User: The target is the flagellar motor switch protein FliG C-terminal domain-containing protein.

Target sequence: MAMPEIPDIKPDIDLKREDVISLLLASIALEEISLAHIMNAEAEKIQEILKTCKTDELFEINDKVDKILMKAIKKEMLLQFKFENVLDLIKCNKFKKYDD

Starting binder sequence: DKKIRRALSKILEYKGPAVKFLEQIFEAVKENGEDSRNIFRLISSLASILAREAKILREIIDDDDDDNEDLREEAEEIIERAERIARAARAAAQ

Co-folded model of the target and the binder:
């Protein structure tokens, strides 16, 4: 006899739209912090080497800059999707028009 | 309401450094010519993404009923800088 359980299907506990927007924005902020850490960790090294661009380090610096930019692009493309979802929620306007 | 403004402020706080990083890299490599063509393309691509995100942020800020003029101004500065660096990098990558 299987123990009955309430499925993970919740009764529709609706987070208020403002709470969902706040949670999504907080998620975006956390991803931006992660990206800033990546950029800060590499930026000081890169800037120092670029000031002395007279060495064969130029090839290594180009490779590092390429990798950092590619990683940042990948993360920002995902974040852009989240930004667009937040805007769609705001423009849906269902809470504001519905009640009276 | 306070949570939304706080999150928006944090996002902008980290967007500014991202644009500044692109400006610094571009200034450092803009004299390298064709050896940095791929970097110029990547700068332009990332700058364009950052500009689009900042435009979306501005719309979110405008829709929020808080006193957010400071945040709107930050978003507009980011848009202007990101679009400027995107154009410069695209021209350099030709």
């Amino acid at each position: 006899m299987a123990m009955p359980e309430i499925p993970d299907i919740k009764p529709d506990i609706d987070l208020k739209r403002e709470d969902v927007i706040s949670l999504l924005l907080a998620s975006i902020a956390l991803e931006e912090i992660s990206l800033a850490h990546i950029m800060n960790a590499e930026a000081e090294k890169i800037q120092e080497i670029l000031k002395t661009c007279k060495t064969d380090e130029l090839f290594e610096i180009n490779d590092k800059v390429d990798k950092i930019l590619m990683k940042a692009i990948k993360k920002e493309m995902l974040l852009q999707f989240k930004f667009e979802n937040v805007l769609d929620l705001i423009k849906c306007n269902k809470f504001k028009k519905y009640d009276d | 309401d306070k949570k939304i403004r706080r999150a928006l402020s944090k996002i902008l706080e980290y967007k500014g450094p991202a644009v500044k990083f692109l400006e610094q890299i571009f200034e450092a490599v803009k004299e390298n010519g064709e050896d940095s063509r791929n970097i110029f393309r990547l700068i332009s691509s990332l700058a364009s993404i950052l500009a689009r995100e900042a435009k979306i942020l501005r719309e979110i800020i405008d829709d929020d009923d808080d006193d957010n003029e400071d945040l709107r101004e930050e978003a507009e500065e980011i848009i202007e800088r990101a679009e400027r660096i995107a154009r410069a990098a695209r021209a350099a990558a030709q």

Expert: All structures and effects on binding discussed here are computed, and none has been measured.

User: What happens with Ala18Thr and Gln24Lys in the binder's first helix?

Expert: Predicted affinity is higher, and this mutant becomes the parent. Thr18, like the alanine, only grazes target Met39. Gln24 lies against target Gln47 and hydrogen-bonds to it, whereas Lys24 hardly reaches it. These contacts do not explain the gain, and neither substitution can be credited alone.

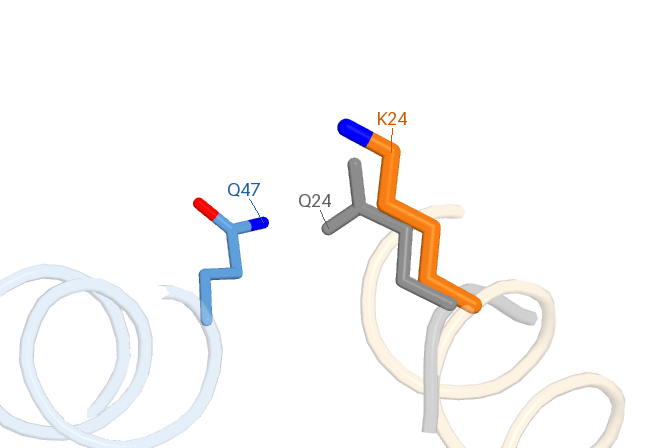
Gln24Lys beside target Gln47, with the old side chain gray, the new one orange and target residues blue. The close-ups each come from a single predicted structure, whose polar contacts are dashed; the text counts only contacts that most of the models share.

User: What about Glu53Asn, in the second helix?

Expert: It brings a predicted gain and is carried forward. Glu53 puts a negative charge near target Glu32 and Glu76. Neutral Asn53 keeps the contacts with target Gln80 and Phe83, and trades a hydrogen bond to the Gln80 backbone for bonds to the side chain and backbone of Glu76. Replacing repulsion with hydrogen bonding is the likely benefit.

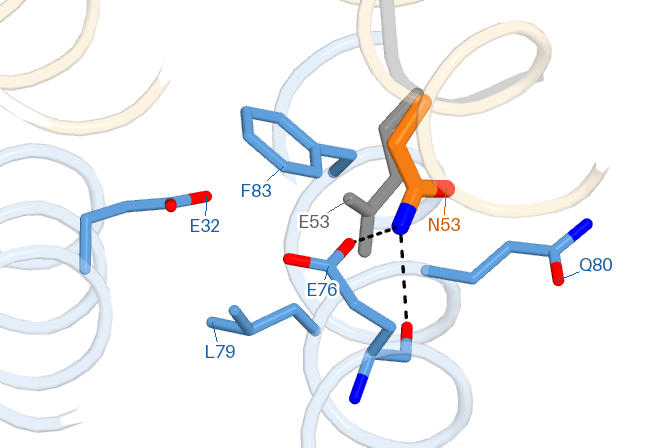
Glu53Asn with target Glu32, Glu76, Gln80 and Phe83.

User: How does Ser45Ile fare on the same helix?

Expert: Predicted affinity is about the same, so the parent stays. Serine just brushes target Ile73, and isoleucine makes a fuller hydrophobic contact. Elsewhere, salt bridges to target Lys91 and Lys94 disappear, which may offset it.

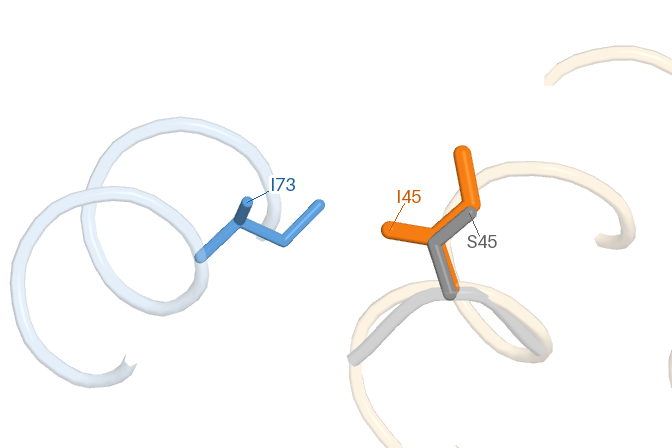
Ser45Ile next to target Ile73.

User: And Leu46Ile together with Leu50Val?

Expert: The pair is predicted to be very harmful and is dropped. Binder Leu46 rests against target Ala72, Ile73 and Glu76, while Ile46 touches Leu69 and Ile73. Val50 still meets target Glu76. Both new side chains branch at the beta carbon, which suits a helix less well and may spoil the fit, but their separate effects are unknown.

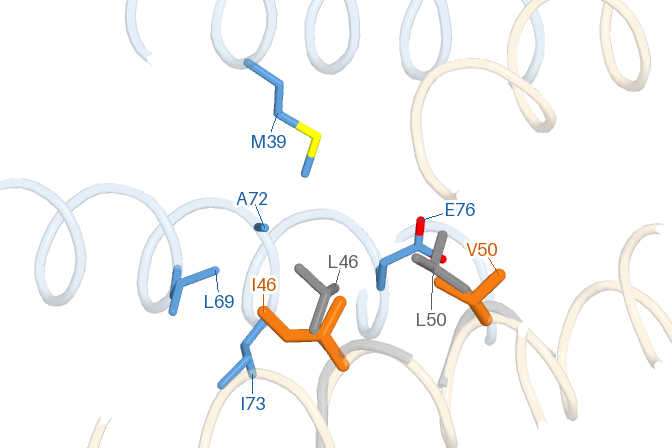
Leu46Ile and Leu50Val with target Leu69, Ala72, Ile73 and Glu76.

User: What does Ile39Asn do, near the start of the second helix?

Expert: It is predicted to be helpful and joins the parent. Asn39 keeps the isoleucine's contacts with target Asn62 and Val65, and adds hydrogen bonds to the Asn62 backbone and to Asp66. The backbone of binder Asp35 also gains a bond to Asn62. An amide seems to suit this partly polar patch better than a hydrocarbon.

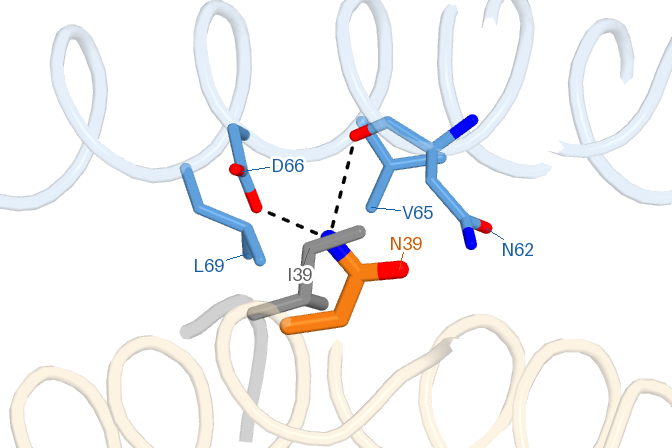
Ile39Asn among target Asn62, Val65, Asp66 and Leu69.

User: What comes of Asn32Met with Asp63Leu?

Expert: Predicted affinity is lower, and the parent is retained. At the end of the first helix, Asn32 touches target Leu50 and Leu58, whereas methionine shifts to Ile61 and Asn62. In the loop after the second helix, Leu63 stays by target Ile90 and Lys94 and reaches Lys91, but only a backbone hydrogen bond replaces the aspartate's salt bridge to Lys94. Either change could be responsible.

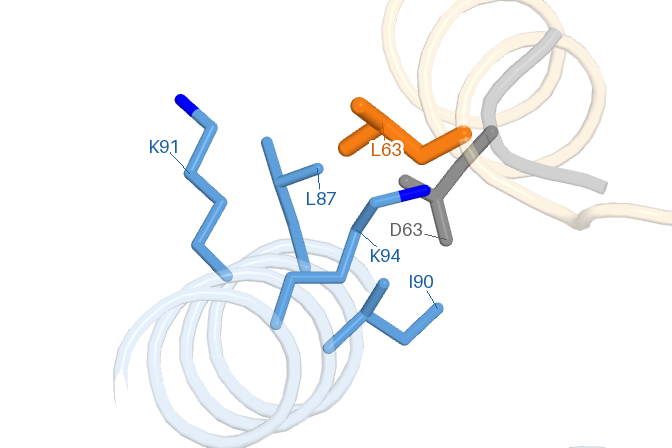
Asp63Leu near target Ile90, Lys91 and Lys94.

User: Does Ile56Leu make a difference?

Expert: It is predicted to be harmless, though it is not adopted. Both isomers sit against target Phe83 and Leu87, so this hydrophobic spot appears to accept either shape.

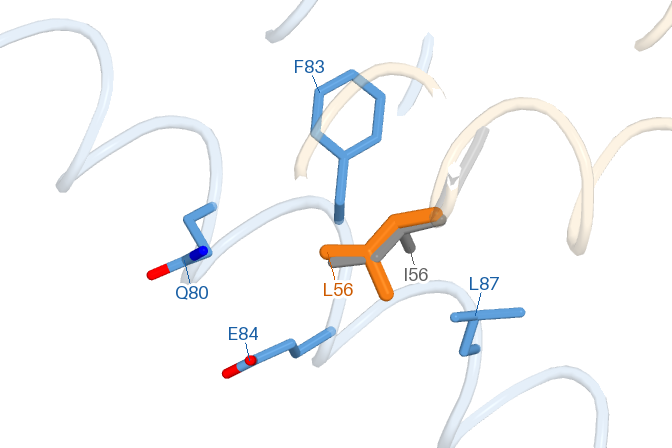
Ile56Leu beside target Phe83 and Leu87.

User: How about Phe21Met and Asn53His?

Expert: They give a large predicted loss and are discarded. Phe21 covers target Ala36, Met39 and Asn40, while Met21 meets Asn40 and Ala43. His53 preserves the hydrogen bonds to target Glu76 and also touches Leu79. Binder Lys15, Thr18 and Leu22 each lose a contact, so the bulkier ring or the change at 21 may unsettle the first helix.

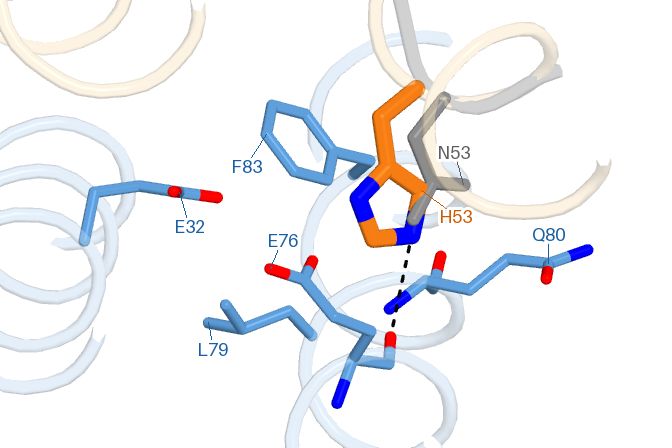
Asn53His with target Glu32, Glu76, Leu79, Gln80 and Phe83.

User: What is the effect of Ile11Leu, in the first helix?

Expert: Predicted affinity is much lower, so isoleucine stays. Ile11 nestles among target Leu25, Ile28, Ala29, Glu32 and Phe83. Leucine keeps these except Glu32, and distant binder Asn32 loses target Leu50. Such modest changes hardly account for the drop, but with size and hydrophobicity unchanged, the site probably depends on side-chain shape.

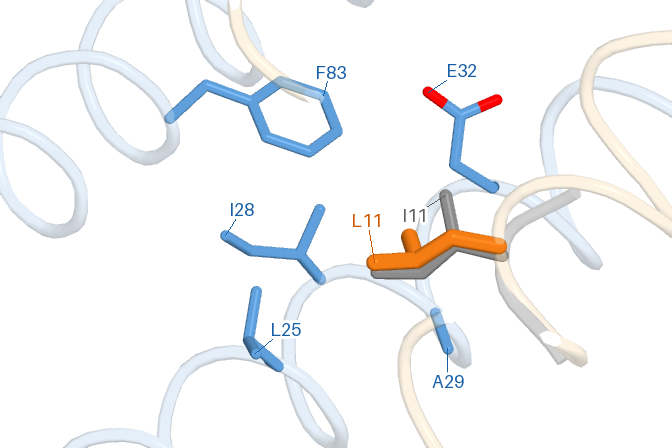
Ile11Leu among target Leu25, Ile28, Ala29, Glu32 and Phe83.

User: And Phe21Ala, Ala28Ser and Ile60Met in one mutant?

Expert: Together they are predicted to be helpful, making this the new parent. Ala21 gives up target Ala36 but keeps Met39 and Asn40, and Ser28 remains at the fringe, near target Ile46, Gln47 and Leu50. Met60 adds target Phe83 to the isoleucine's partners, Val86, Leu87 and Ile90. Binder Lys24 also settles against target Ala43 and Gln47, and Asn53 gains a hydrogen bond to Gln80, though Asp63 loses its salt bridge. Methionine's reach and a closer approach of the first helix are both plausible causes, but neither is isolated.

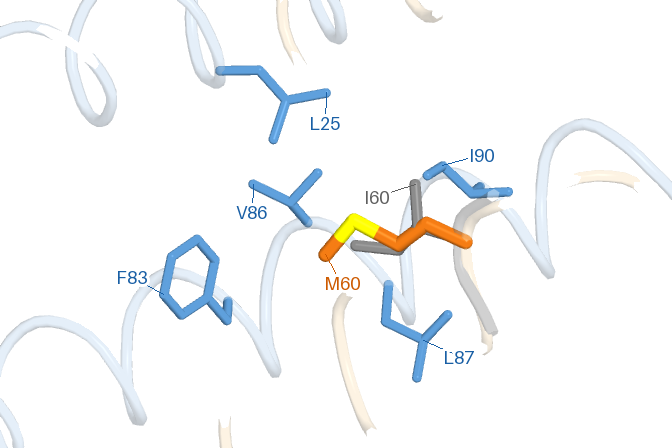
Ile60Met with target Phe83, Val86, Leu87 and Ile90.

User: What about Ala21Gly, Lys24Leu and Glu59Pro?

Expert: The combination is predicted to be very harmful, and the parent stands. Gly21 has little hold on target Met39 and Asn40, Leu24 keeps Ala43 but loses Gln47, and Pro59 touches Leu87 without the glutamate's salt bridge to Lys91. Glycine and proline both tend to destabilize helices, which may matter more than any lost contact.

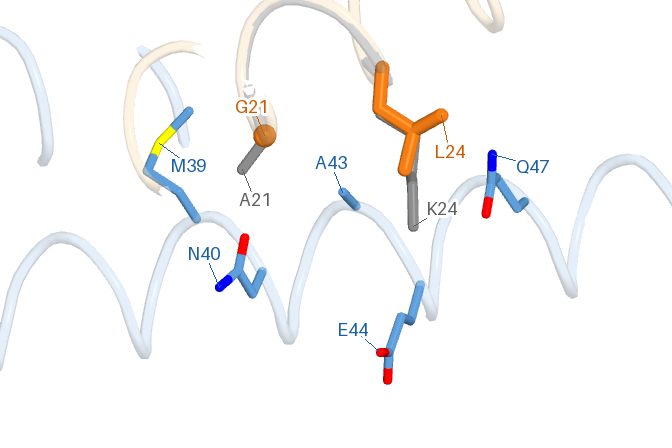
Lys24Leu and Ala21Gly facing target Met39, Asn40, Ala43 and Gln47.

User: How does Leu46Met compare with the parent?

Expert: Predicted affinity is essentially unchanged, and leucine is kept. Methionine meets the same target residues, Ala72, Ile73 and Glu76. Unlike the earlier isoleucine, it has no beta branch, which may help it fit as leucine does.

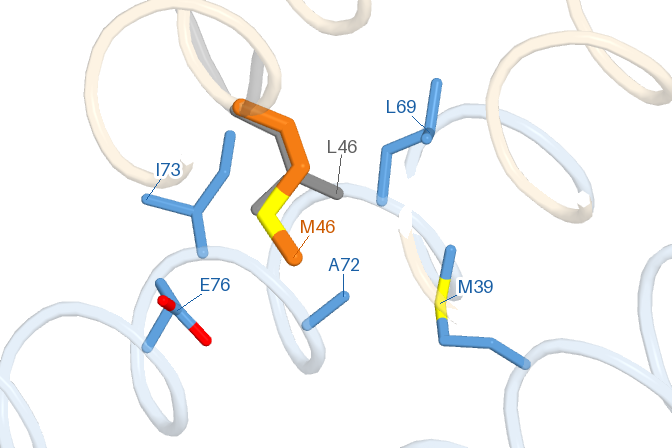
Leu46Met with target Ala72, Ile73 and Glu76.

User: And Tyr14Phe, in the first helix?

Expert: There is no predicted gain or loss, so tyrosine remains. Either ring lies across target Glu32, Ile33 and Ala36, suggesting that the hydroxyl contributes little.

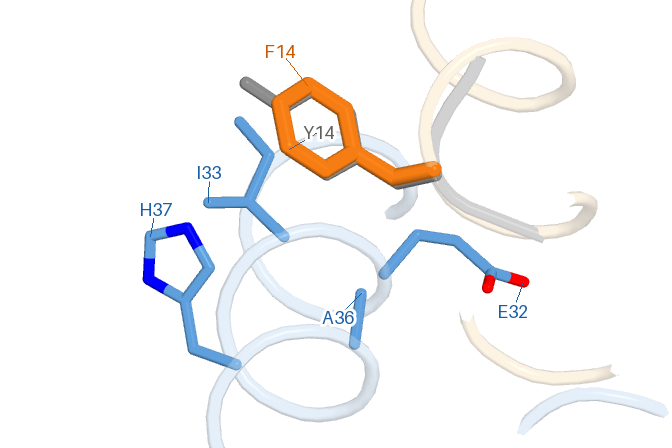
Tyr14Phe against target Glu32, Ile33 and Ala36.

User: What happens with Ala21Leu, Asn53Asp and Glu59Leu?

Expert: Predicted affinity is far lower, and the mutant is set aside. No reliable bound arrangement emerges, so its contacts are unknown. In the parent, Ala21 touches target Met39 and Asn40, Asn53 bonds to Glu76 and Gln80, and Glu59 pairs with Lys91. Aspartate would restore a negative charge beside Glu76, making it a reasonable suspect, but the leucines could contribute too.

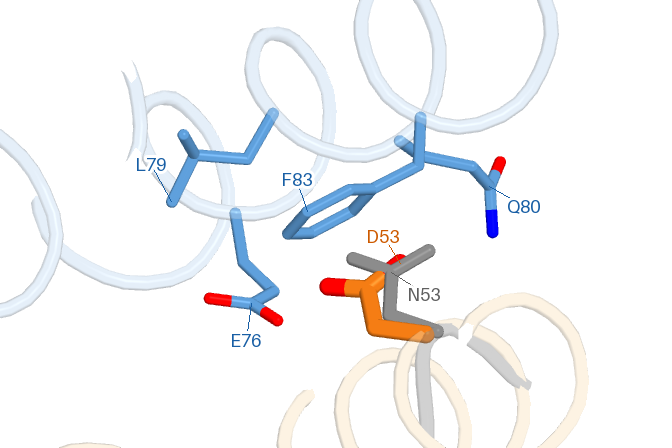
Asn53Asp laid onto the parent's pose, with target Glu76, Leu79, Gln80 and Phe83.

User: What does Leu50Met do in the binder?

Expert: The substitution is predicted to be harmless but is not carried forward. Methionine leans on target Glu76 just as leucine does, with no new partner.

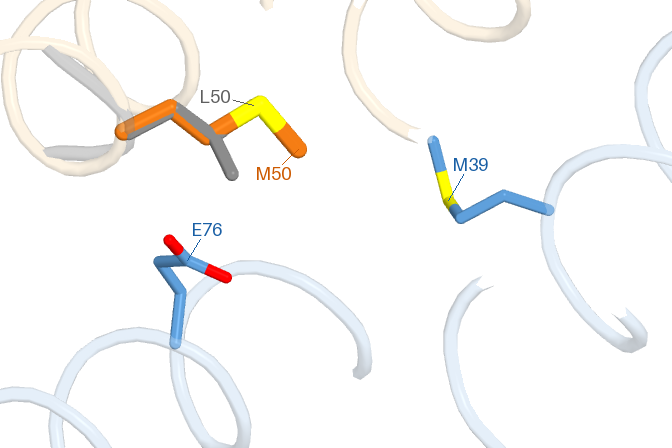
Leu50Met near target Met39 and Glu76.

User: How about Asp35Tyr, in the loop between the first two helices?

Expert: Predicted affinity holds about level, leaving the parent in place. The hydrogen bond to target Asn62 comes from the binder's backbone and survives the swap. The ring adds a contact with target Phe59, without evident benefit.

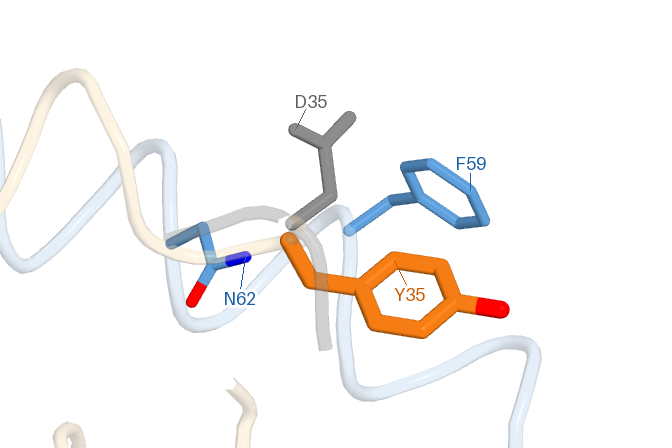
Asp35Tyr beside target Phe59 and Asn62.

User: And Leu42Phe, Leu57Met and Glu59Ile along the second helix?

Expert: As a group they are predicted to be harmless, and the parent is unchanged. Phe42 takes over the leucine's contacts with target Asp66, Leu69, Met70 and Ile73, and Met57 still touches Phe83. Ile59 keeps target Leu87 but cannot form the salt bridge to Lys91. That bridge seems dispensable, unless the other substitutions compensate.

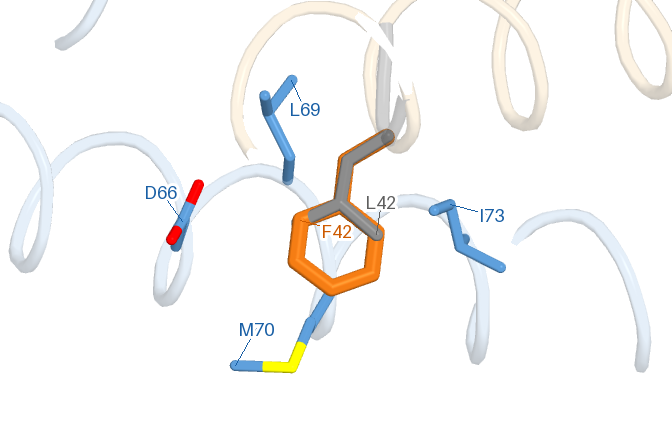
Leu42Phe with target Asp66, Leu69, Met70 and Ile73.

User: What is the outcome of Lys15Asn, in the first helix?

Expert: Predicted affinity is much the same, and lysine stays. Lys15 forms salt bridges with target Glu32 and Glu76 and touches Phe83, while asparagine offers just a hydrogen bond to Glu32. New contacts elsewhere, including binder Met60 with target Leu25, may compensate, or the bridges may add little once the cost of shedding water is paid.

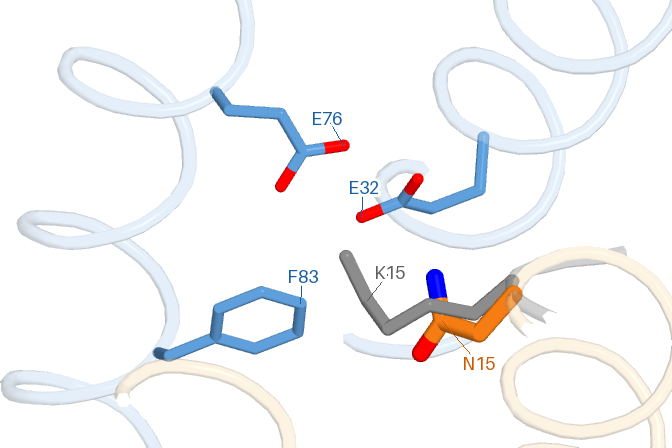
Lys15Asn with target Glu32, Glu76 and Phe83.

User: Which design comes out best overall?

Expert: It is the parent carrying Ala18Thr, Phe21Ala, Gln24Lys, Ala28Ser, Ile39Asn, Glu53Asn and Ile60Met. Its predicted affinity is far higher than the starting binder's, and its interface is modelled with confidence.

Final binder sequence: DKKIRRALSKILEYKGPTVKALEKIFESVKENGEDSRNNFRLISSLASILARNAKILREMIDDDDDDNEDLREEAEEIIERAERIARAARAAAQ

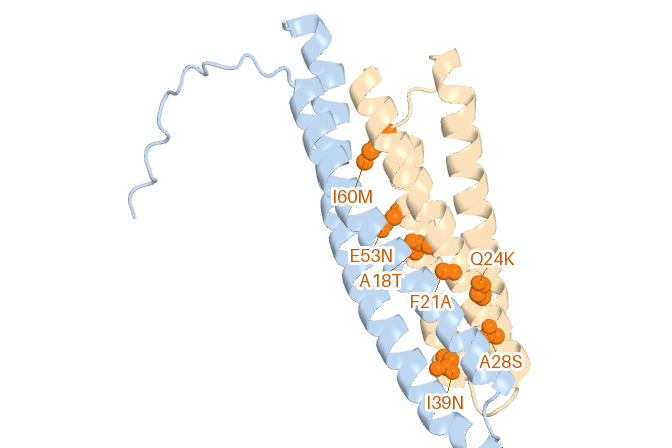
The final complex, with the target pale blue, the binder pale orange and side chains that differ from the start as orange spheres.

User: What does this target want from a binder?

Expert: The predictions favor two helices that combine fitted hydrophobic side chains with neutral hydrogen bonders. On the first, binder Ile11 fills the site around target Leu25, Ile28 and Phe83, and an aromatic ring at 14 covers target Ile33 and Ala36. On the second, binder positions 42, 46, 56, 57 and 60 follow the target's hydrophobic strip from Leu69 to Ile90. Leucine or methionine serves at 46 and at neighboring 50, and isoleucine or leucine at 56.

The clearest predicted gains come from asparagine at binder 53, beside target Glu76, and at binder 39, beside target Asn62 and Asp66. Thr18, Ala21, Lys24, Ser28 and Met60 in the binder are supported only in combination.

The predictions argue against leucine at binder 11 and a negative charge at 53. Less certainly, since they come with other substitutions, they disfavor histidine at 53, beta-branched residues at 46 and 50, and glycine or proline within the helices. Extra hydrophobic contact at binder 35 or 45 brings no predicted gain.